User: How can an antibody grip a site that mixes small alanines and exposed backbone with charged side chains, which are costly to strip of water? My target is a DUF1874 domain-containing protein.

Target sequence: MRVANAFSLGMLESLTSTIKVKEVTLEEARGLVKAGFESIVGHANTAAVFSEQLGVEVVMNRISFSLAKGDQMLVGQYKGPRLPEGATCLPEGSSIAWCTLTVV

Starting Fv: VH: QVQLQESGPGLVKPSETLSLTCTVSGGSVRGQLWSWIRQPPGKGLEWIGYIFTPRLKSYNPSLKSRVTISVDTAKNQFSLNLNSVTAADTAVYYCARVGDESSSESPGPGAMYVWGQGTPVTVSS VL: DIVMTQSPLSLPVTPGEPASMSCRSSQSLVDWEGNNLLDWYLQKPGQSPQLLIYLASDRYSGVSDRFSGSGSGTNFTLKISRVEAEDVGVYYCMQGYGTTYTFGPGTKVDIK

Backbone model:
Amino acid sequence: MRVANAFSLGMLESLTSTIKVKEVTLEEARGLVKAGFESIVGHANTAAVFSEQLGVEVVMNRISFSLAKGDQMLVGQYKGPRLPEGATCLPEGSSIAWCTLTVV
Amino acid sequence: QVQLQESGPGLVKPSETLSLTCTVSGGSVRGQLWSWIRQPPGKGLEWIGYIFTPRLKSYNPSLKSRVTISVDTAKNQFSLNLNSVTAADTAVYYCARVGDESSSESPGPGAMYVWGQGTPVTVSS
Amino acid sequence: DIVMTQSPLSLPVTPGEPASMSCRSSQSLVDWEGNNLLDWYLQKPGQSPQLLIYLASDRYSGVSDRFSGSGSGTNFTLKISRVEAEDVGVYYCMQGYGTTYTFGPGTKVDIK
């Protein structure tokens, strides 16, 4: 399973795909990452915020990868003012919406 | 404009710990990507590692067992500790600011766009 | 581990003429966004390295437009349109793919 801050069509192995999106709570997201995951978070401040929110180490890791049928990704969507330079935790008045994306 | 200056002893005995400090001026050490790089005499550049927070750091696999990078926000510094040095660790050591696209002034991820002047370190008895 | 190679290792140049050098990686340096995670640095004699090009082709602020970067995947090129005496030094490429970084061995540019 992978942890990301965004989804892009370029992540799909096939553009002829069905994607199931399910919103999850932070507690559910924390449970999902305990089984192991690969970070694909591309920014240091986002990785630091995700690490604090999920209670695990989320590294900055810019790589090539693809989502094949049966693959799952946990996506955190930051909501709020632009994440400040130097942010290491979730800013006051902001939130993260967590969801799973599954390629069916 | 951020400026970086390395400091520490120029001579270290074999088997001891090399400790260097990079002083950051013209900006905060907090919330930025910082890196150490070294260059043995007459040789190329070798990346040592980077740090953003105590939880978010990465080291060159060849040095990982001996290296620690840390940040001191009170002193506006970041540091390098390299344990159990040998003559092979003789080099000029540089500190650098690393881009991560976290601000409009930062170049792309991994780009080391501000460098210190470098500090020579010799490992000798 | 990603292996970085550069050619030539030594590049004699004549002022006023163009120069070209290459950098190769043992695997693709393209991330999921399509970025080529390859930077170019110049280290002039007796100086610290300085950033020239990032993301394979983006010129860093203040770098002369005589420098241009190109390439993608595993093959990258740095070009100097008209060499000047101040361009003497060692040119390093560096990969930023994954969690660890790697410099190439360098191309030493000298006046002929």
């Amino acid at each position: 399973m992978r942890v990301a801050n965004a989804f892009s069509l370029g992540m799909l192995e096939s553009l002829t795909s069905t994607i199931k999106v399910k919103e999850v709570t932070l507690e559910e997201a924390r449970g999902l990452v305990k089984a192991g995951f690969e970070s694909i978070v591309g920014h240091a401040n986002t990785a630091a915020v995700f690490s604090e929110q999920l209670g695990v180490e989320v590294v900055m890791n810019r790589i090539s990868f693809s989502l094949a049928k049966g693959d799952q990704m946990l996506v955190g969507q930051y909501k709020g003012p632009r994440l400040p330079e130097g942010a290491t935790c979730l800013p006051e008045g902001s939130s993260i919406a967590w969801c799973t994306l599954t390629v069916v | 404009q951020v400026q970086l200056q390395e400091s520490g002893p120029g001579l270290v005995k074999p088997s001891e710990t090399l400790s260097l400090t990079c002083t950051v001026s013209g900006g905060s050490v907090r919330g930025q990507l910082w890196s150490w790089i070294r260059q043995p005499p007459g040789k190329g550049l070798e990346w040592i590692g980077y740090i953003f927070t105590p939880r978010l750091k990465s080291y060159n696999p060849s040095l990982k067992s001996r290296v620690t990078i840390s940040v001191d926000t009170a002193k506006n510094q970041f540091s390098l500790n390299l344990n159990s040095v040998t003559a092979a660790d003789t080099a000029v050591y540089y500190c650098a600011r690393v881009g991560d696209e976290s601000s409009s002034e930062s170049p792309g991820p991994g780009a080391m766009y501000v460098w210190g002047q470098g500090t020579p370190v010799t490992v000798s008895s | 581990d990603i292996v970085m190679t550069q050619s030539p290792l030594s590049l004699p140049v004549t002022p006023g003429e163009p120069a070209s050098m290459s950098c190769r990686s043992s695997q693709s340096l393209v991330d999921w966004e399509g970025n080529n995670l390859l930077d170019w640095y110049l280290q002039k004699p007796g100086q610290s390295p300085q950033l020239l090009i990032y993301l394979a082709s983006d010129r860093y602020s203040g770098v002369s437009d005589r420098f241009s970067g190109s390439g993608s995947g595993t093959n990258f090129t740095l070009k100097i349109s008209r060499v000047e005496a101040e361009d003497v030094g060692v040119y390093y490429c560096m990969q930023g793919y994954g969690t660890t970084y790697t410099f190439g061995p360098g191309t030493k540019v000298d006046i002929k």

Model: It has to cover nonpolar surface while leaving polar groups a partner or access to solvent. Every structure and outcome here is computed, not measured. Numbering is sequential along each chain; binder residues carry VH or VL, and the rest are the target's.

User: I'm deciding whether to order VH F52Q with VH R97A. Does it bind better or worse?

Model: Far worse, by prediction. In the parent sequence, VH F52 rests against target A44, N45 and A48, and VH R97 forms a salt bridge with E85. The candidate cannot be placed reliably. Losing either the ring or the charge could be responsible.

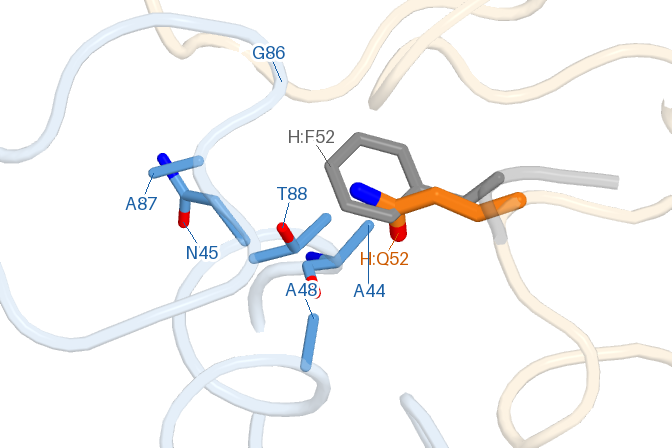
VH F52Q near target A44, N45 and A48, with the old side chain gray, the new one orange and the target's residues blue. Here and below, any dashes link polar atoms that lie close in one sampled model; the discussion ignores those that don't recur across predictions.

User: I'm thinking about VH D100I. Worth it?

Model: Probably, yes; a gain in binding is predicted. Isoleucine retains the backbone hydrogen bond to target H43 and adds packing against A44, N45 and E85. A nonpolar branch plausibly suits this spot better than an acid close to E85. VH F52 also reaches G86, though VH Q32 and VH L33 lose packing. This becomes the parent sequence.

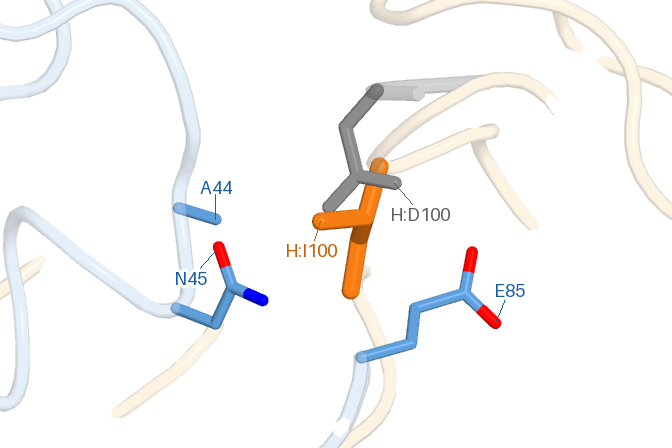
VH D100I beside target A44, N45 and E85.

User: VH F52V: keep or toss, binding-wise?

Model: Toss; predicted binding worsens. Phenylalanine spans target helix residues A44, N45 and A48 and loop residues G86 and T88. Valine only grazes A44, apparently too short to bridge them. VH I100 also loses its hold on H43 and E85.

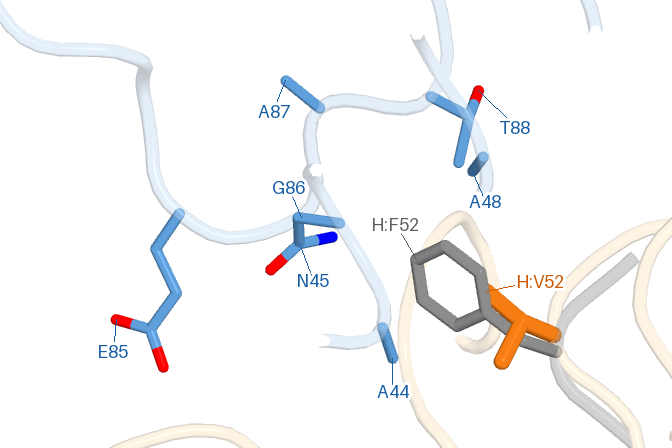
VH F52V with target A44, N45, A48, G86 and T88.

User: Does VH F52L with VL G96Y undermine what the parent sequence does well?

Model: Yes, modelled binding weakens. Leucine keeps target A44 and T88 but misses N45, A48 and G86, suggesting that hydrophobicity alone cannot replace a broad ring. VL G96 brushes R62, whereas tyrosine finds no lasting contact. Either substitution may contribute.

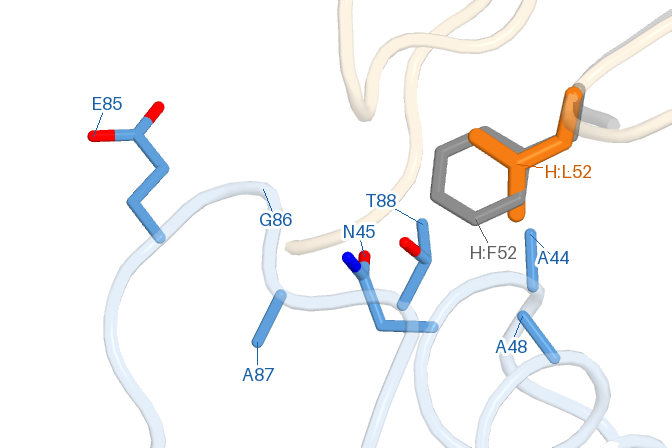
VH F52L among target A44, N45, A48, G86 and T88.

User: Does VL Y97H reduce binding?

Model: Yes, a reduction is predicted. Histidine still lies against target I63 but lacks tyrosine's hydrogen bond to the S64 backbone, probably because it has less reach. A new bond from VL W32 to the I40 backbone does not appear to compensate.

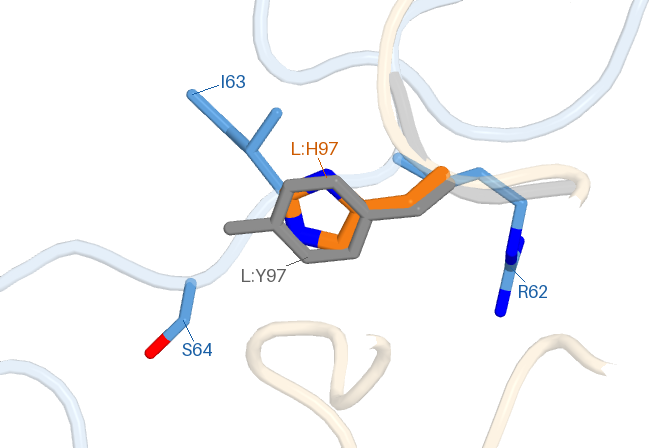
VL Y97H beside target R62, I63 and S64.

User: Would a candidate with VL V30L and VL D58N bind better or worse?

Model: Better; computed binding improves, and both join the parent sequence. Valine lightly touches target S64, and leucine skims both I63 and S64. VL position 58 has no stable target contact before or after. These contacts don't explain the gain.

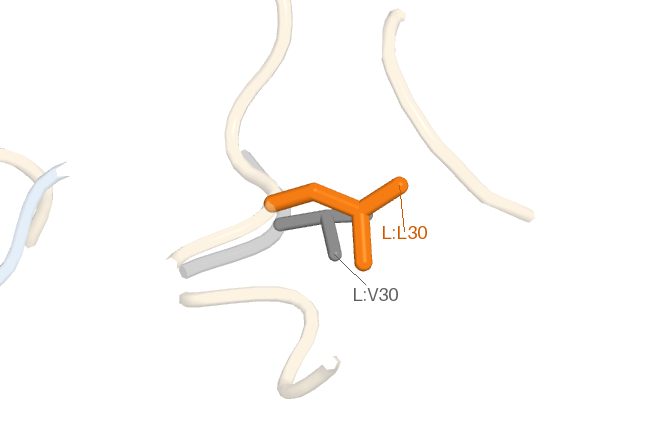
VL V30L, with no target residue close enough to draw.

User: Is VH F52E with VL G98K worth trying?

Model: Probably not; binding is predicted to fall sharply. No dependable arrangement emerges. Glutamate would put charge where the ring covers target A44 and A48, while lysine might crowd the backbone hydrogen bond between VL G98 and R62. Their effects cannot be separated here.

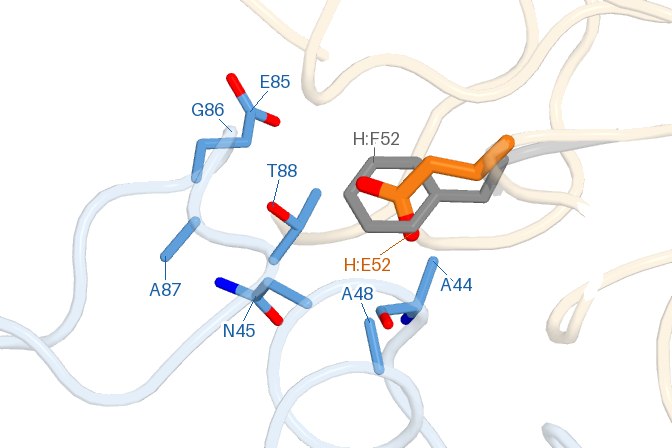
VH F52E laid onto the parent's pose, near target A44, N45, A48 and E85.

User: VH I100D plus VL L37F: keep or toss?

Model: Toss; predicted binding is much worse. Aspartate makes only glancing contact with target H43, giving up isoleucine's backbone bond and its packing on A44 and E85. That fits the earlier gain from the opposite substitution. Phenylalanine meets R62 as leucine does, but VL D31 loses its salt bridge there, so the VL change may also cost something.

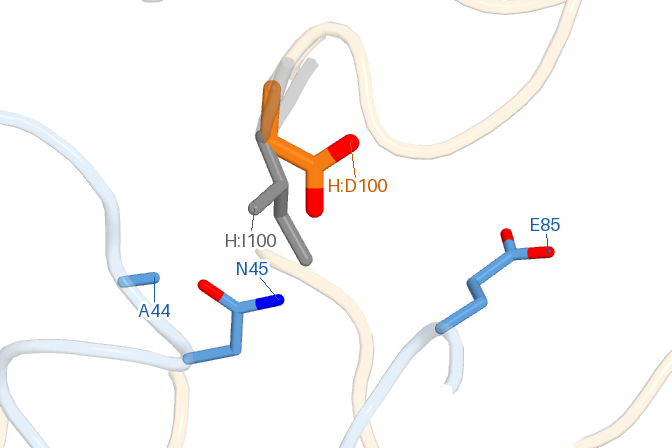
VH I100D beside target A44, N45 and E85.

User: Do VH Y50Q and VH F52M together undermine the parent sequence's binding?

Model: Yes, the prediction is weaker. Tyrosine leans on target M60, which glutamine hardly reaches. Methionine preserves the phenylalanine's contacts with A44, N45 and T88 but drops A48 and G86. Flexible chains seem to cover these surfaces less well than rings, though neither substitution is isolated.

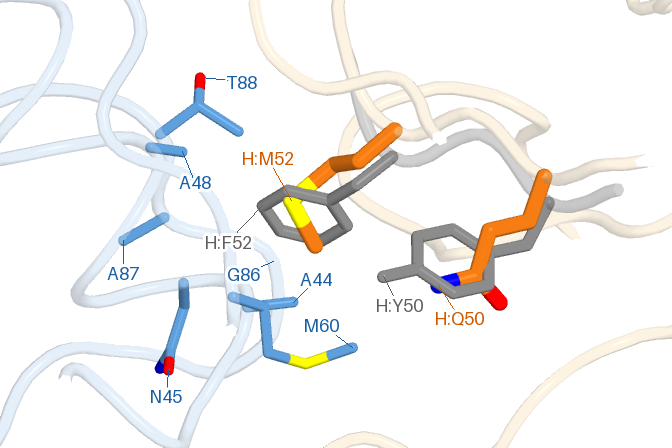
VH Y50Q and VH F52M with target A44, N45, A48, M60 and T88.

User: Does VL G98A reduce binding?

Model: Yes, severely, according to the prediction. Glycine bonds backbone to backbone with target R62, and with alanine the complex has no trustworthy placement. Since only a methyl group is added, the likely cause is a lack of room or a loop conformation that needs glycine.

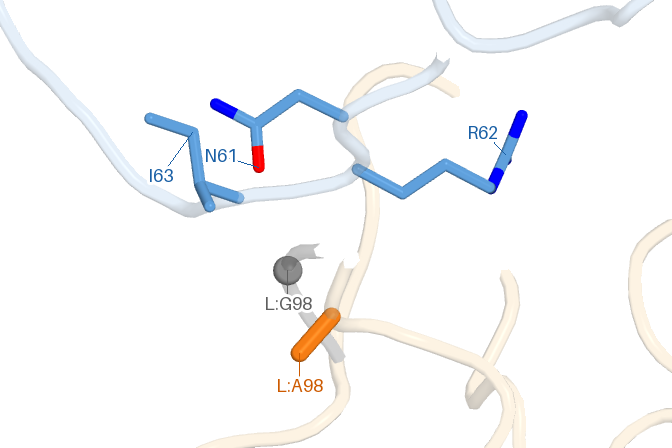
VL G98A laid onto the parent's pose, beside target N61, R62 and I63.

User: I'm weighing an order for VH E101L with VL Y97E. Better or worse?

Model: Worse; expected binding drops steeply. VH E101 hydrogen-bonds to target N45 and pairs with R82, neither of which a leucine side chain can do. VL Y97E removes the ring lying against I63. The candidate's binding geometry is uncertain, so these explanations are inferred from the parent sequence.

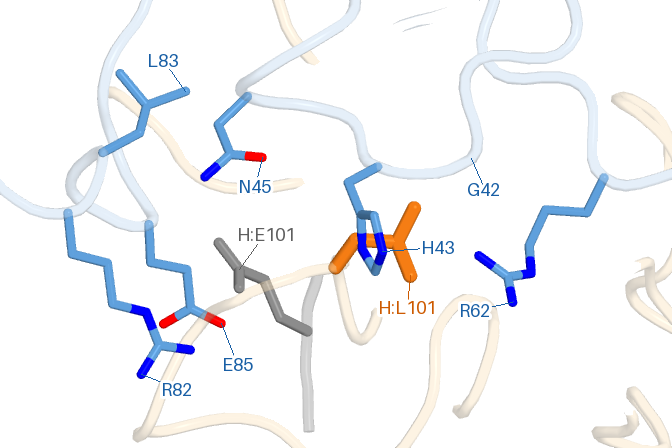
VH E101L laid onto the parent's pose, near target H43, N45, R82 and E85.

User: What about VL N36Q with VL Y101F? Worth it?

Model: Probably, yes. Stronger binding is predicted, and both enter the parent sequence. VL position 36 makes no consistent target contact either way, while the light touch at VL position 101 shifts from M60 to R62. The benefit may be indirect: VL W32 gains packing and a hydrogen bond with I40, and the VL G96 backbone bonds to R62, although VL D31 loses its salt bridge.

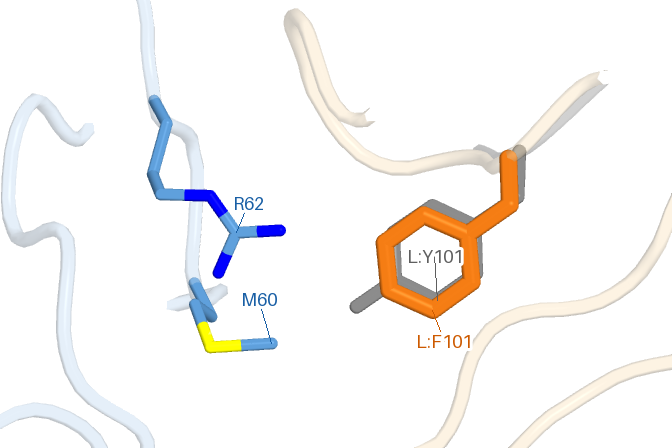
VL Y101F near target M60 and R62.

User: VH G31L: keep or toss?

Model: Toss; modelled binding declines. Glycine just brushes target E85 and G86, whereas leucine settles against G86, and other contacts appear elsewhere. Added contacts don't explain a loss; perhaps this loop prefers glycine's backbone freedom.

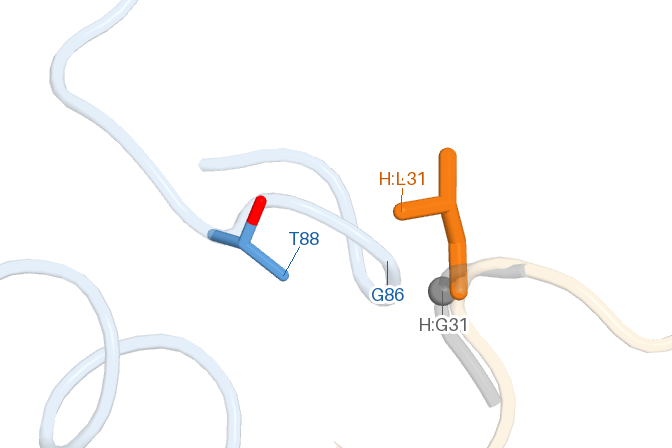
VH G31L beside target G86 and T88.

User: Does VH L56W with VL W32M undermine the existing interface?

Model: Yes, predicted binding falls a long way. At VH position 56, tryptophan keeps target A44 and A47 and trades A48 for E57, V59 and M60, while VH Y50 loses M60. At VL position 32, methionine retains M11, F65 and the I63 backbone bond but loses the packing and hydrogen bond with I40. One substitution may displace a neighbour while the other underfills its site.

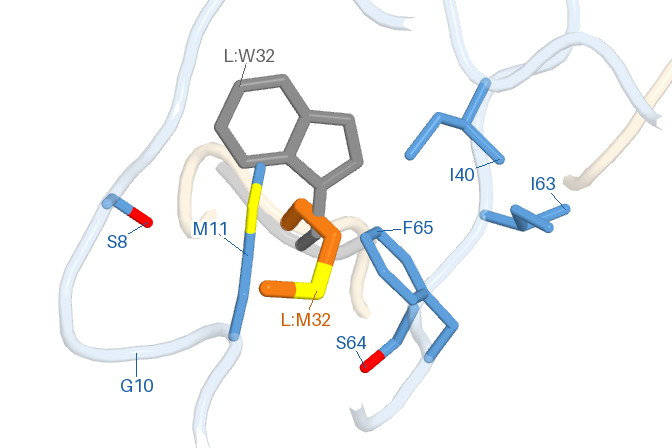
VL W32M among target M11, I40, I63, S64 and F65.

User: Which candidate is best overall, and what does this target want?

Model: The best carries VH D100I with VL V30L, VL N36Q, VL D58N and VL Y101F. It is predicted to bind far better than the start, with a confidently modelled interface.

Final Fv: VH: QVQLQESGPGLVKPSETLSLTCTVSGGSVRGQLWSWIRQPPGKGLEWIGYIFTPRLKSYNPSLKSRVTISVDTAKNQFSLNLNSVTAADTAVYYCARVGIESSSESPGPGAMYVWGQGTPVTVSS VL: DIVMTQSPLSLPVTPGEPASMSCRSSQSLLDWEGNQLLDWYLQKPGQSPQLLIYLASNRYSGVSDRFSGSGSGTNFTLKISRVEAEDVGVYYCMQGYGTTFTFGPGTKVDIK

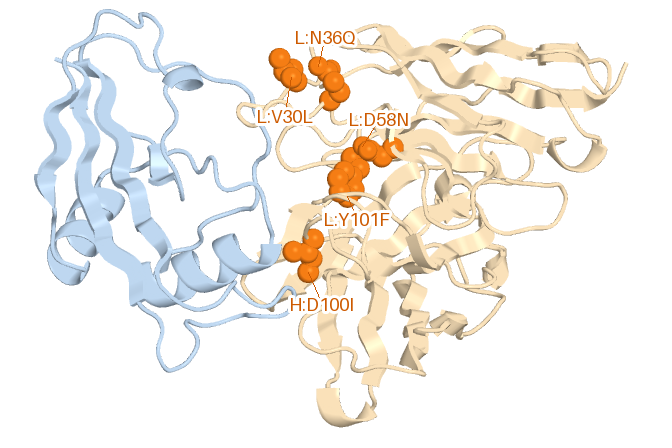
The whole final complex, with the target pale blue, the binder pale orange and side chains that differ from the start as orange spheres.

The predictions favor nonpolar cover around target A44: an aromatic ring at VH F52 bridging helix and loop, a branched hydrophobe at VH I100, and VH L56 alongside. Nearby, VH Y50 covers M60, and VH E101 supplies an acidic partner for N45 and R82. Support for keeping VH Y50, VH L56 and VH E101 comes only from contacts and paired substitutions.

Along target R62 to S64, they favor hydrogen bonds involving backbone, from glycines at VL G96 and VL G98 and from the large aromatics VL W32 and VL Y97, which also pack against the target.

They argue against shrinking VH F52, returning aspartate to VH position 100, shortening VL Y97, or adding bulk at VL G98 or VH G31. Extra contacts alone do not guarantee better predicted binding, while conservative substitutions at the edge of the interface can improve it.